A binder for this site on the metal-sensing transcriptional repressor from Berryella wangjianweii must cover a largely helical surface where leucine, isoleucine and valine lie among glutamate, arginine and glutamine. The problem is to shield the nonpolar groups from water without leaving the polar ones unpartnered. All structures and effects on binding are model predictions, and none has been tested by experiment.

Target sequence: MDGAAHSAGRDAAPQVDGGSSPDRAPTSAEAGGCACARHKATPRSEELQADLTRRLNRAIGQLGGVKAMLDDNRYCGDVLIQLAAAQSAIRSVSERLLQNHLETCVVEQIQQGNTEVVEEVLSLIRRHQRS

Starting binder sequence: GKSFKEEIKDMLQEVINSDDEDKIMETLEELRERLKKKLEDDDDDDDDDDKHAFKLLFVIVKIALRLAPKNGKLIIKIFKKFFRVFLELL

Predicted complex (target, then binder):
């Protein structure tokens, strides 16, 4: 008759944490560039930062719309169209950031004779186009 | 005829294969102008990946034209690496 009850009274659904999280693989390398969590030596201009933020906020808004459509059980085709718009907005942020990186940091490093940055940037370009 | 993408790839190949700096610079200037004109068309079509590649290539061609006169062969060698990547992507 009762089967019972094996239910778990402790739900301690805890935290999702698996211990230490950030796999900072880079922490092991001083690498050809900066290692750890790298920060720019020269801050981005306020104008560029605002532009990147606007583009990123557009992408965030589009993703919020996708989430709302999923919560509303909307037709998958409609969700996919909206998701494509979000992907385009994200790509716009990535493109602008990569263009700035090329025009500033990469030019500077090449002029100083540091060619190690070239392979890193080639990898970034491939990832940007393939994503 | 050739499509715009095929023309750009041919011009990139000419730059990569040449050791004549004057001819390289001439081809880069033509690349800059053609890419500029293509990108001014403003028509964001559905071939979105090619458009993004052309935008990045345009930036790289402009940087190459700015830096190469001063530093010659080393700079040209570096930018040939970039152009080879774009041949793969296009």
């Amino acid at each position: 008759m009762d089967g019972a009850a094996h239910s778990a009274g402790r739900d301690a659904a805890p935290q999702v944490d698996g211990g230490s999280s950030p796999d900072r693989a880079p922490t092991s390398a001083e690498a050809g560039g900066c290692a750890c969590a790298r920060h720019k030596a020269t801050p981005r201009s306020e104008e560029l930062q605002a532009d990147l933020t606007r583009r990123l906020n557009r992408a965030i808004g589009q993703l919020g719309g996708v989430k709302a459509m999923l919560d509303d059980n909307r037709y998958c085709g409609d969700v996919l169209i909206q998701l494509a718009a979000a992907q385009s907005a994200i790509r716009s942020v990535s493109e602008r950031l990569l263009q700035n990186h090329l025009e500033t940091c990469v030019v500077e490093q090449i002029q100083q004779g540091n060619t190690e940055v070239v392979e890193e940037v080639l990898s970034l370009i491939r990832r940007h186009q393939r994503s | 005829g050739k499509s715009f993408k095929e023309e750009i790839k041919d011009m990139l190949q000419e730059v990569i294969n040449s050791d004549d700096e004057d001819k390289i610079m001439e081809t880069l200037e033509e690349l800059r102008e053609r890419l500029k004109k293509k990108l001014e068309d403003d028509d964001d079509d559905d071939d979105d990946d090619d458009k993004h590649a052309f935008k990045l290539l345009f930036v790289i061609v402009k940087i190459a034209l700015r830096l190469a006169p001063k530093n010659g062969k080393l700079i040209i060698k570096i930018f040939k690496k970039f152009f080879r990547v774009f041949l793969e992507l296009l």

The 90-residue binder initially presents its third and fourth helices to the site. Every target residue discussed is numbered above 90. Each design is made from, and compared with, the reference: the best binder so far.

## Design 1

Predicted binding after Asp49Trp/Ala53Ser/Val59Glu is greatly reduced, and no reliable complex emerges. In the reference, Asp49 pairs with target Arg91, Ala53 grazes Gln129, and Val59 rests against Gln99, Leu102 and Glu103. A carboxylate beside Leu102 and Glu103 is plausibly unfavorable, although the lost salt bridge may also contribute.

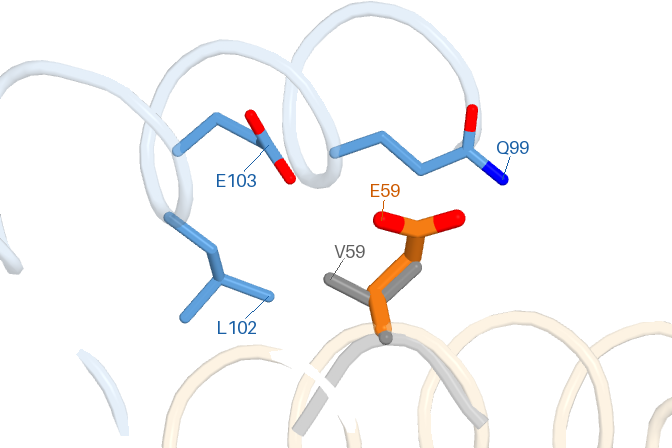
Val59Glu near target Gln99, Leu102 and Glu103, with the old side chain gray, the new one orange and target residues blue. The close-ups each come from a single predicted structure, whose polar contacts are dashed; some don't hold up in repeat predictions, and the text doesn't count them.

## Design 2

Lys2Pro/Leu74Arg is predicted to enhance affinity and becomes the reference. Loop position 2 makes no lasting target contact before or after. In helix 4, Arg74 just reaches target Ile110 and Gly113, whereas leucine had no steady partner. So light a contact does not clearly explain the gain.

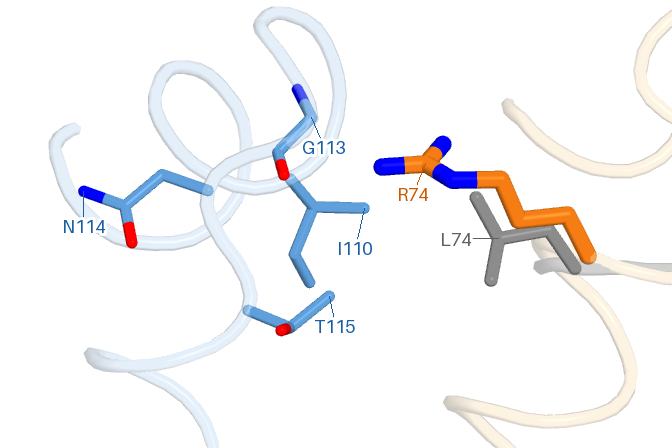
Leu74Arg near target Ile110, Gly113 and Thr115.

## Design 3

With His52Arg/Leu56Thr/Phe86Met, the binder is predicted to bind more tightly and becomes the reference. His52 lay against target Arg91 and hydrogen-bonded to Glu95. The longer Arg52 lies along His128 and Gln129 and bonds to the Gln129 backbone, which may outweigh its proximity to the like-charged Arg91. Position 56 moves from Leu98 to Ile125, while Met86 only brushes the Ile125 that phenylalanine covered.

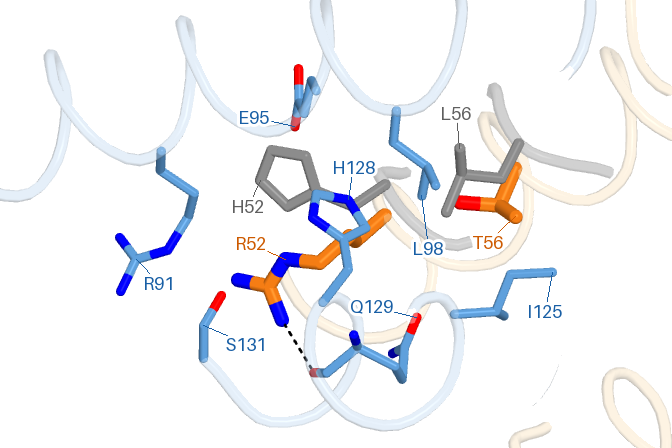
His52Arg and Leu56Thr near target Arg91, Leu98, Ile125, His128 and Gln129.

## Design 4

Modelled binding after Lys55Arg/Val59Gly/Arg66Ala falls sharply. Arg55 preserves the salt bridge to target Glu95, and Ala66 gives up only marginal contacts with Glu103 and Val107. Gly59 is the likeliest cause, since it abandons Gln99 and Leu102, and glycine also tends to destabilize helices.

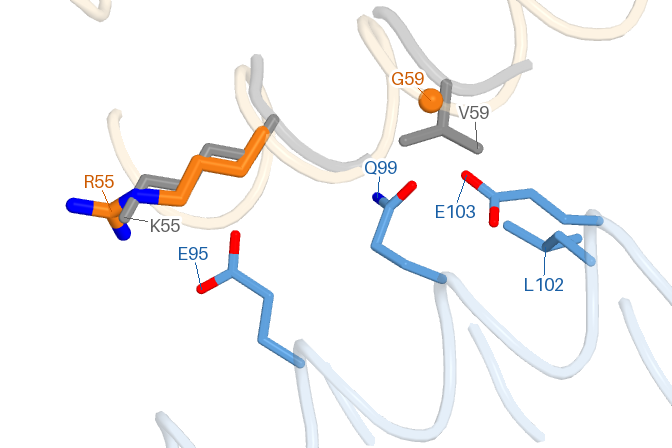
Lys55Arg and Val59Gly near target Glu95, Gln99 and Leu102.

## Design 5

Lys55Thr/Val85Ile is predicted to be strongly affinity-reducing. Short, neutral threonine barely reaches target Glu95 and cannot replace the lysine salt bridge. Ile85 keeps the valine's contact with Leu122 but loses Arg126. Either loss could matter.

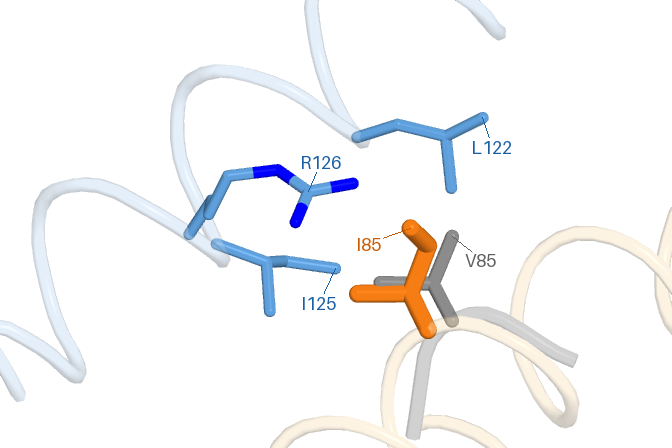
Val85Ile near target Leu122, Ile125 and Arg126.

## Design 6

Ile63Lys/Arg74Tyr/Glu88Gln gives a much looser predicted binder, with no dependable bound arrangement. Ile63 had covered target Leu102, Glu103 and Val107, where lysine would bring a charge against nonpolar groups. Gln88 also removes the charge that paired with Arg126, while Tyr74 replaces only a glancing contact.

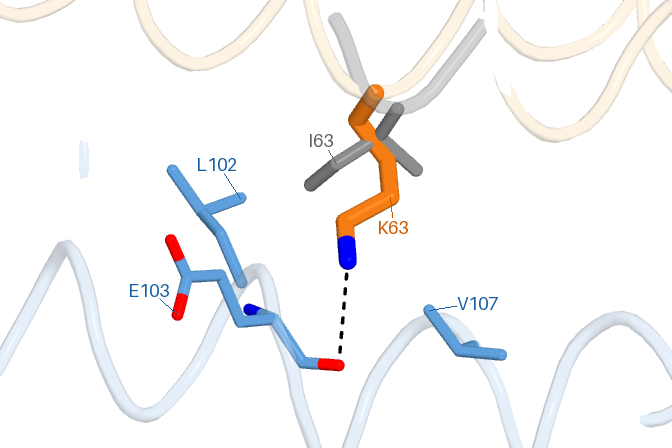
Ile63Lys near target Leu102, Glu103 and Val107.

## Design 7

Computed binding after Asp19Gly/Lys23Glu is essentially unchanged, and the reference stays. These positions, in a loop and helix 2, make no steady target contact in either form.

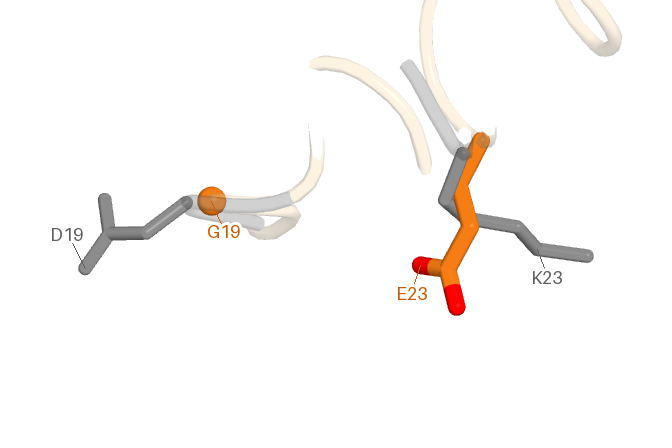
Asp19Gly and Lys23Glu, with no target residue close enough to draw.

## Design 8

Arg52Tyr/Val59Asn is expected to reduce affinity greatly, and the complex cannot be placed with confidence. Tyrosine removes the arginine that bonded to the target Gln129 backbone, and asparagine puts a polar amide where valine met Leu102. Their separate effects are unresolved.

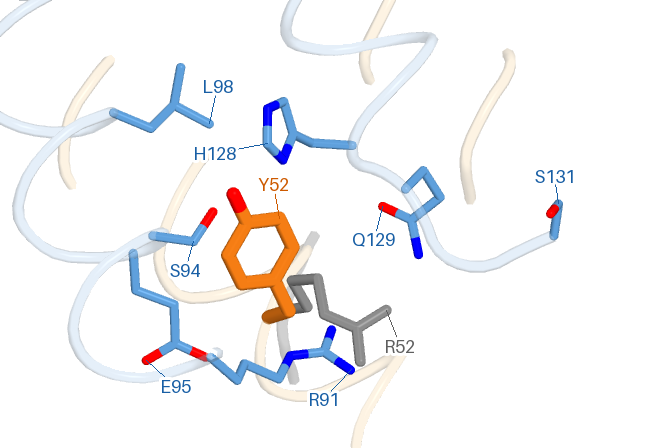
Arg52Tyr near target Arg91, Glu95, His128 and Gln129.

## Design 9

The Ala53Tyr/Arg74Tyr/Val85Met binder is predicted to bind about as tightly as the reference, which is retained. Position 53 bonds to target Gln129 through its own backbone with either side chain. Tyr74 contacts Ile110 and bonds to its backbone, and Met85 adds Ile125 to Leu122 and Arg126. Lost contacts of Asp49 with Gln129 and Thr56 with Ile125 may offset these gains. Tyr74 alone therefore seems unlikely to explain design 6.

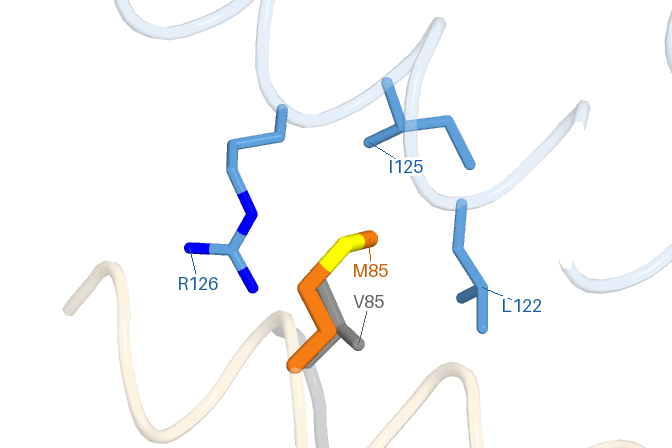
Val85Met near target Leu122, Ile125 and Arg126.

## Design 10

Predicted binding after Arg52His/Val59Leu/Leu89Ile is much weaker. His52 contacts target Arg91 but leaves His128 and Gln129, while Ile89 keeps the leucine's contact with Gln129. Leu59 retains Gln99 yet loses Leu102, suggesting that shape matters here as well as hydrophobicity. Thr56 and Leu67 also slip off Ile125 and Val107, respectively.

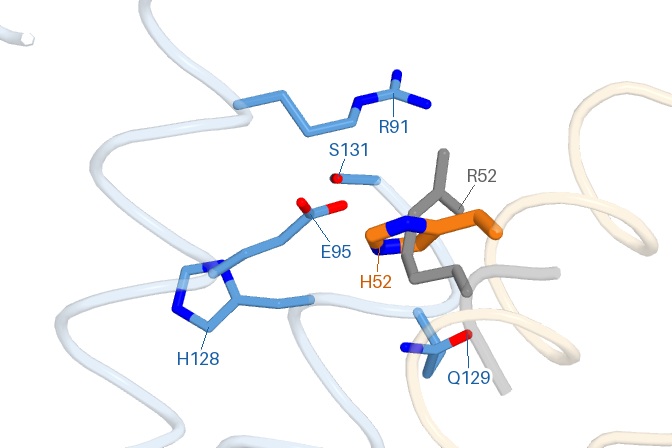
Arg52His near target Arg91, His128 and Gln129.

## Design 11

Asp49Lys/Asn71Asp is modelled as affinity-enhancing and becomes the reference. Position 49, early in helix 3, keeps its backbone bond to target Gln129, and loop position 71 remains without a steady partner. Arg52 gains a bond to the backbone of Ser131, the target's last residue. The benefit may thus be indirect, and neither change is isolated.

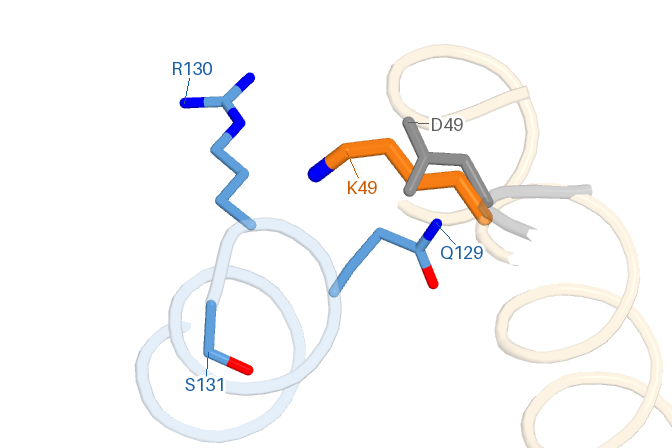
Asp49Lys near target Gln129, Arg130 and Ser131.

## Design 12

Ile60Val/Met86Leu yields a binder predicted to match the reference, and is not carried forward. Position 60 trades a light touch on target Ile125 for one on Leu102, and position 86 still grazes Ile125. These marginal contacts appear to tolerate similar nonpolar residues.

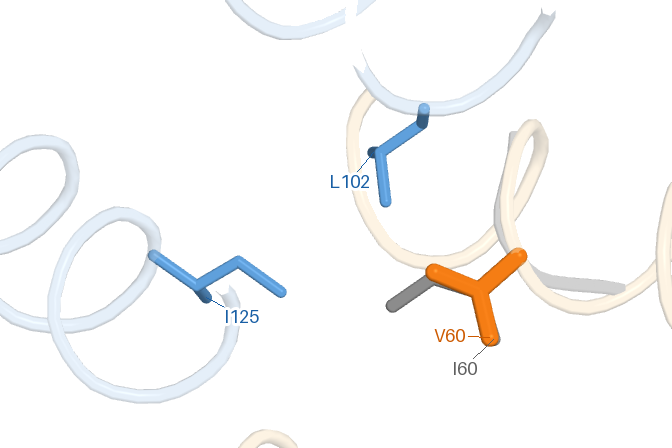
Ile60Val near target Leu102 and Ile125.

## Design 13

Computed binding after Arg52His/Lys81Ala is reduced. His52 bonds to target Glu95, as in the starting binder, but surrenders the backbone bonds to Gln129 and Ser131. Ala81 loses the lysine's salt bridge to Glu119 and only skims Leu122. New contacts from Lys49 to Arg130 and Leu89 to Ile125 apparently do not compensate.

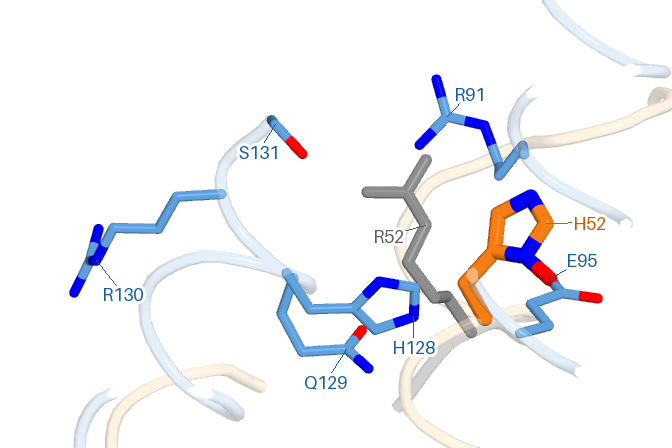
Arg52His near target Glu95, Gln129 and Ser131.

## Design 14

Lys49Leu/Leu67Phe is predicted to lower affinity. Leu49 keeps the backbone bond to target Gln129. Phe67, late in helix 3, retains Val107 and exchanges Gln111 for Val106 and Ile110. Although other contacts form, Ile63 loses Val107 and Ile78 loses Ile110, so the bulky ring may displace its neighbors.

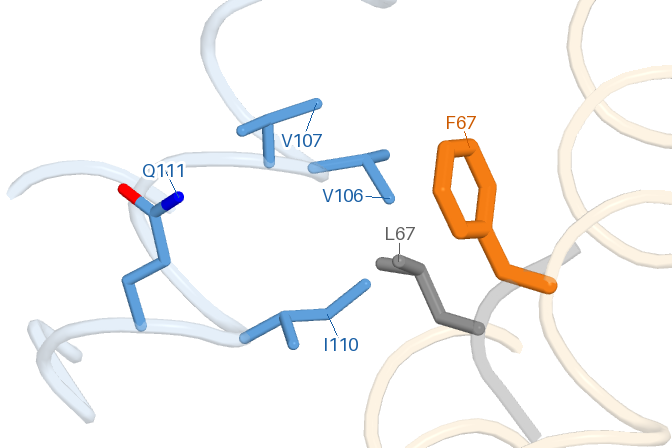
Leu67Phe near target Val106, Val107, Ile110 and Gln111.

## Design 15

With Arg52Glu/Ile63Trp/Glu88Gln, the binder is expected to be far looser, and no credible complex is obtained. Glutamate cannot donate the hydrogen bonds that arginine made to the target backbone, tryptophan may be too large for the Leu102 and Val107 patch, and glutamine forfeits the salt bridge to Arg126.

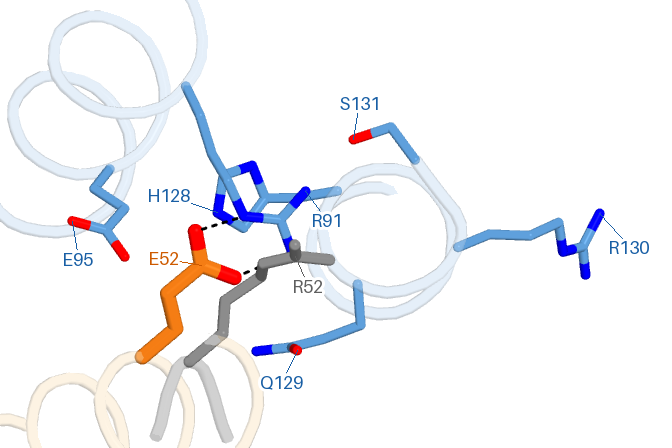
Arg52Glu near target Arg91, Glu95, Gln129 and Ser131.

## Design 16

Modelled binding after Arg52Trp/Phe79Leu/Phe82Ile drops greatly. Trp52 spreads over target Glu95, Leu98, Ile125, His128 and Gln129 and bonds to His128, but the backbone bonds involving positions 49, 52 and 53 disappear. Leu79 loses Ile110. Ile82 keeps Val118 and Leu122 but uncovers Val121 and Ile125. Broader contact at position 52 apparently cannot repay these losses.

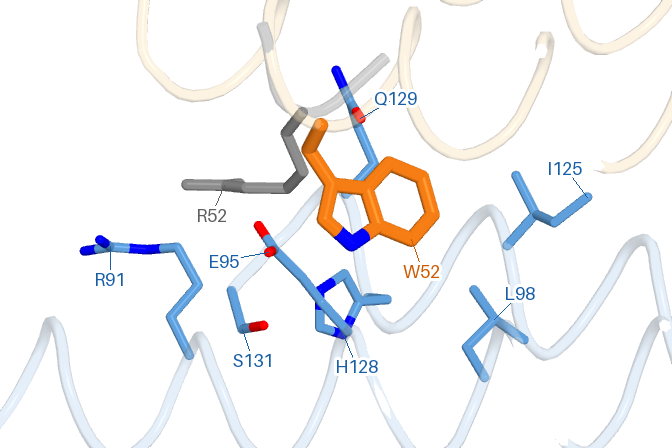
Arg52Trp near target Glu95, Leu98, Ile125, His128 and Gln129.

## Design 17

Ile63Met/Ile78Thr/Val85Leu is predicted to be affinity-neutral, leaving the reference in place. Met63 keeps target Leu102 and Val107 and trades Glu103 for Val106. Thr78 shifts from Ile110 and Thr115 to Val118, while Leu85 keeps Leu122 and trades Arg126 for Ile125. Leu67 and Phe82 take up Ile110, which may preserve nonpolar coverage. Arg52 loses its Ser131 bond, so that bond seems dispensable here.

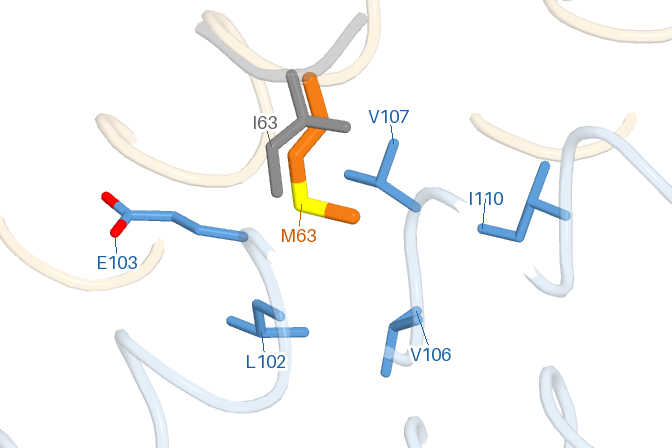
Ile63Met near target Leu102, Glu103, Val106 and Val107.

## Design 18

Ile78Val/Phe82Tyr produces a looser predicted binder. Val78 retains target Ile110 but loses Thr115. Tyr82 keeps the phenylalanine's contacts with Val118, Val121, Leu122 and Ile125 and adds Ile110. The contacts alone hardly explain the decline, though burying a hydroxyl among nonpolar groups could be costly.

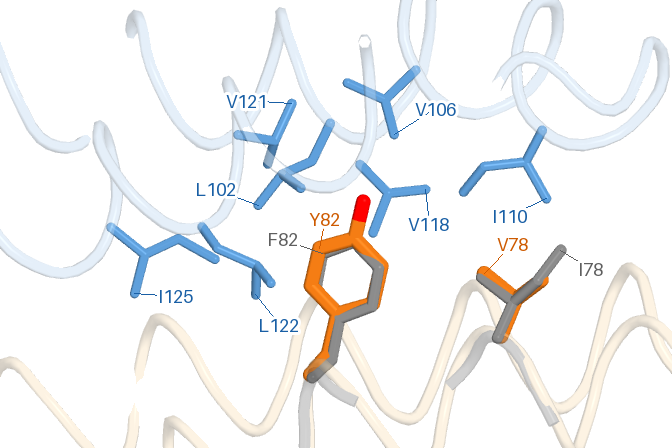
Phe82Tyr and Ile78Val near target Ile110, Val118, Val121, Leu122 and Ile125.

## Design 19

Predicted binding after Ile63Met/Phe82Met/Glu88Val is reduced. Met63 makes the same contacts as in design 17, which points toward the other changes. Met82 holds only target Leu122 from the patch that phenylalanine covered, and Val88 gives up the salt bridge to Arg126.

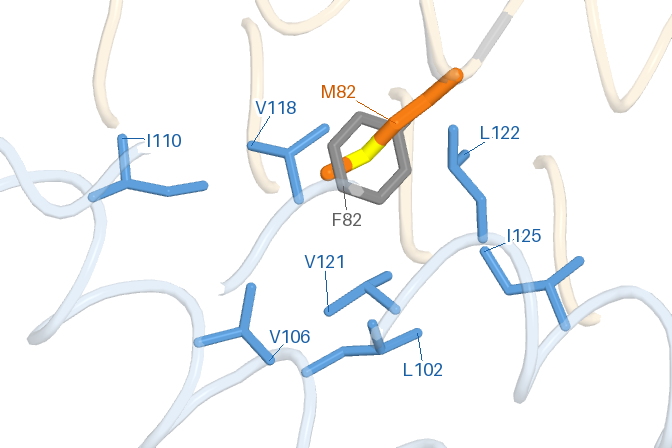
Phe82Met near target Val118, Val121, Leu122 and Ile125.

## Final binder and site preferences

The best binder is design 11, which carries Lys2Pro/Asp49Lys/His52Arg/Leu56Thr/Asn71Asp/Leu74Arg/Phe86Met. It is predicted to bind far better than the starting binder, with a confidently modelled interface.

Final binder sequence: GPSFKEEIKDMLQEVINSDDEDKIMETLEELRERLKKKLEDDDDDDDDKDKRAFKTLFVIVKIALRLAPKDGKRIIKIFKKFFRVMLELL

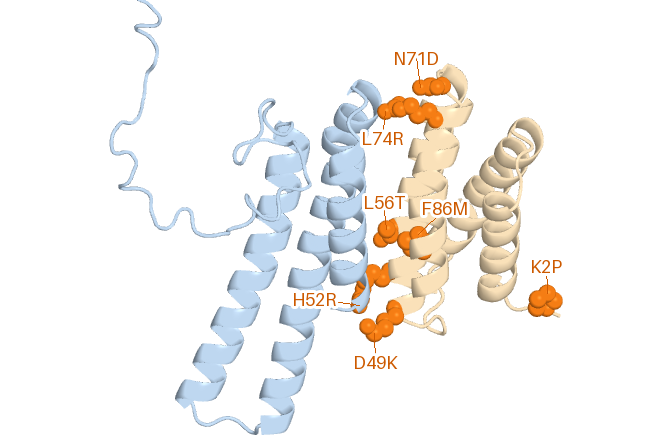
The final complex, with the target pale blue, the binder pale orange and side chains that differ from the start as orange spheres.

Because changes came in groups, preferences at single positions are inferences. The predictions favor a closely fitted nonpolar center: compact Val59 against target Leu102, isoleucine or methionine at 63 and Leu67 against Val107, and Phe82 across Val118, Val121, Leu122 and Ile125. Ile78 and Phe79 cover Ile110. Position 85, against Leu122, accepts valine, methionine or leucine, and positions 60 and 86 allow conservative changes.

Around this center, the predictions favor complementary charges, with Lys55 facing target Glu95, Lys81 facing Glu119 and Glu88 facing Arg126. They also favor a long hydrogen-bond donor, Arg52, reaching the backbone at the target's C terminus, supported by bonds to Gln129 from the binder backbone at 49 and 53. Arginine or tyrosine at 74 can reach the Ile110 backbone.

The changes to avoid are those that accompany weaker predicted binding: replacing Arg52, Val59 or Phe82, even with seemingly similar residues, placing charge or a large ring at 63, enlarging Leu67 to phenylalanine, and removing the flanking salt bridges.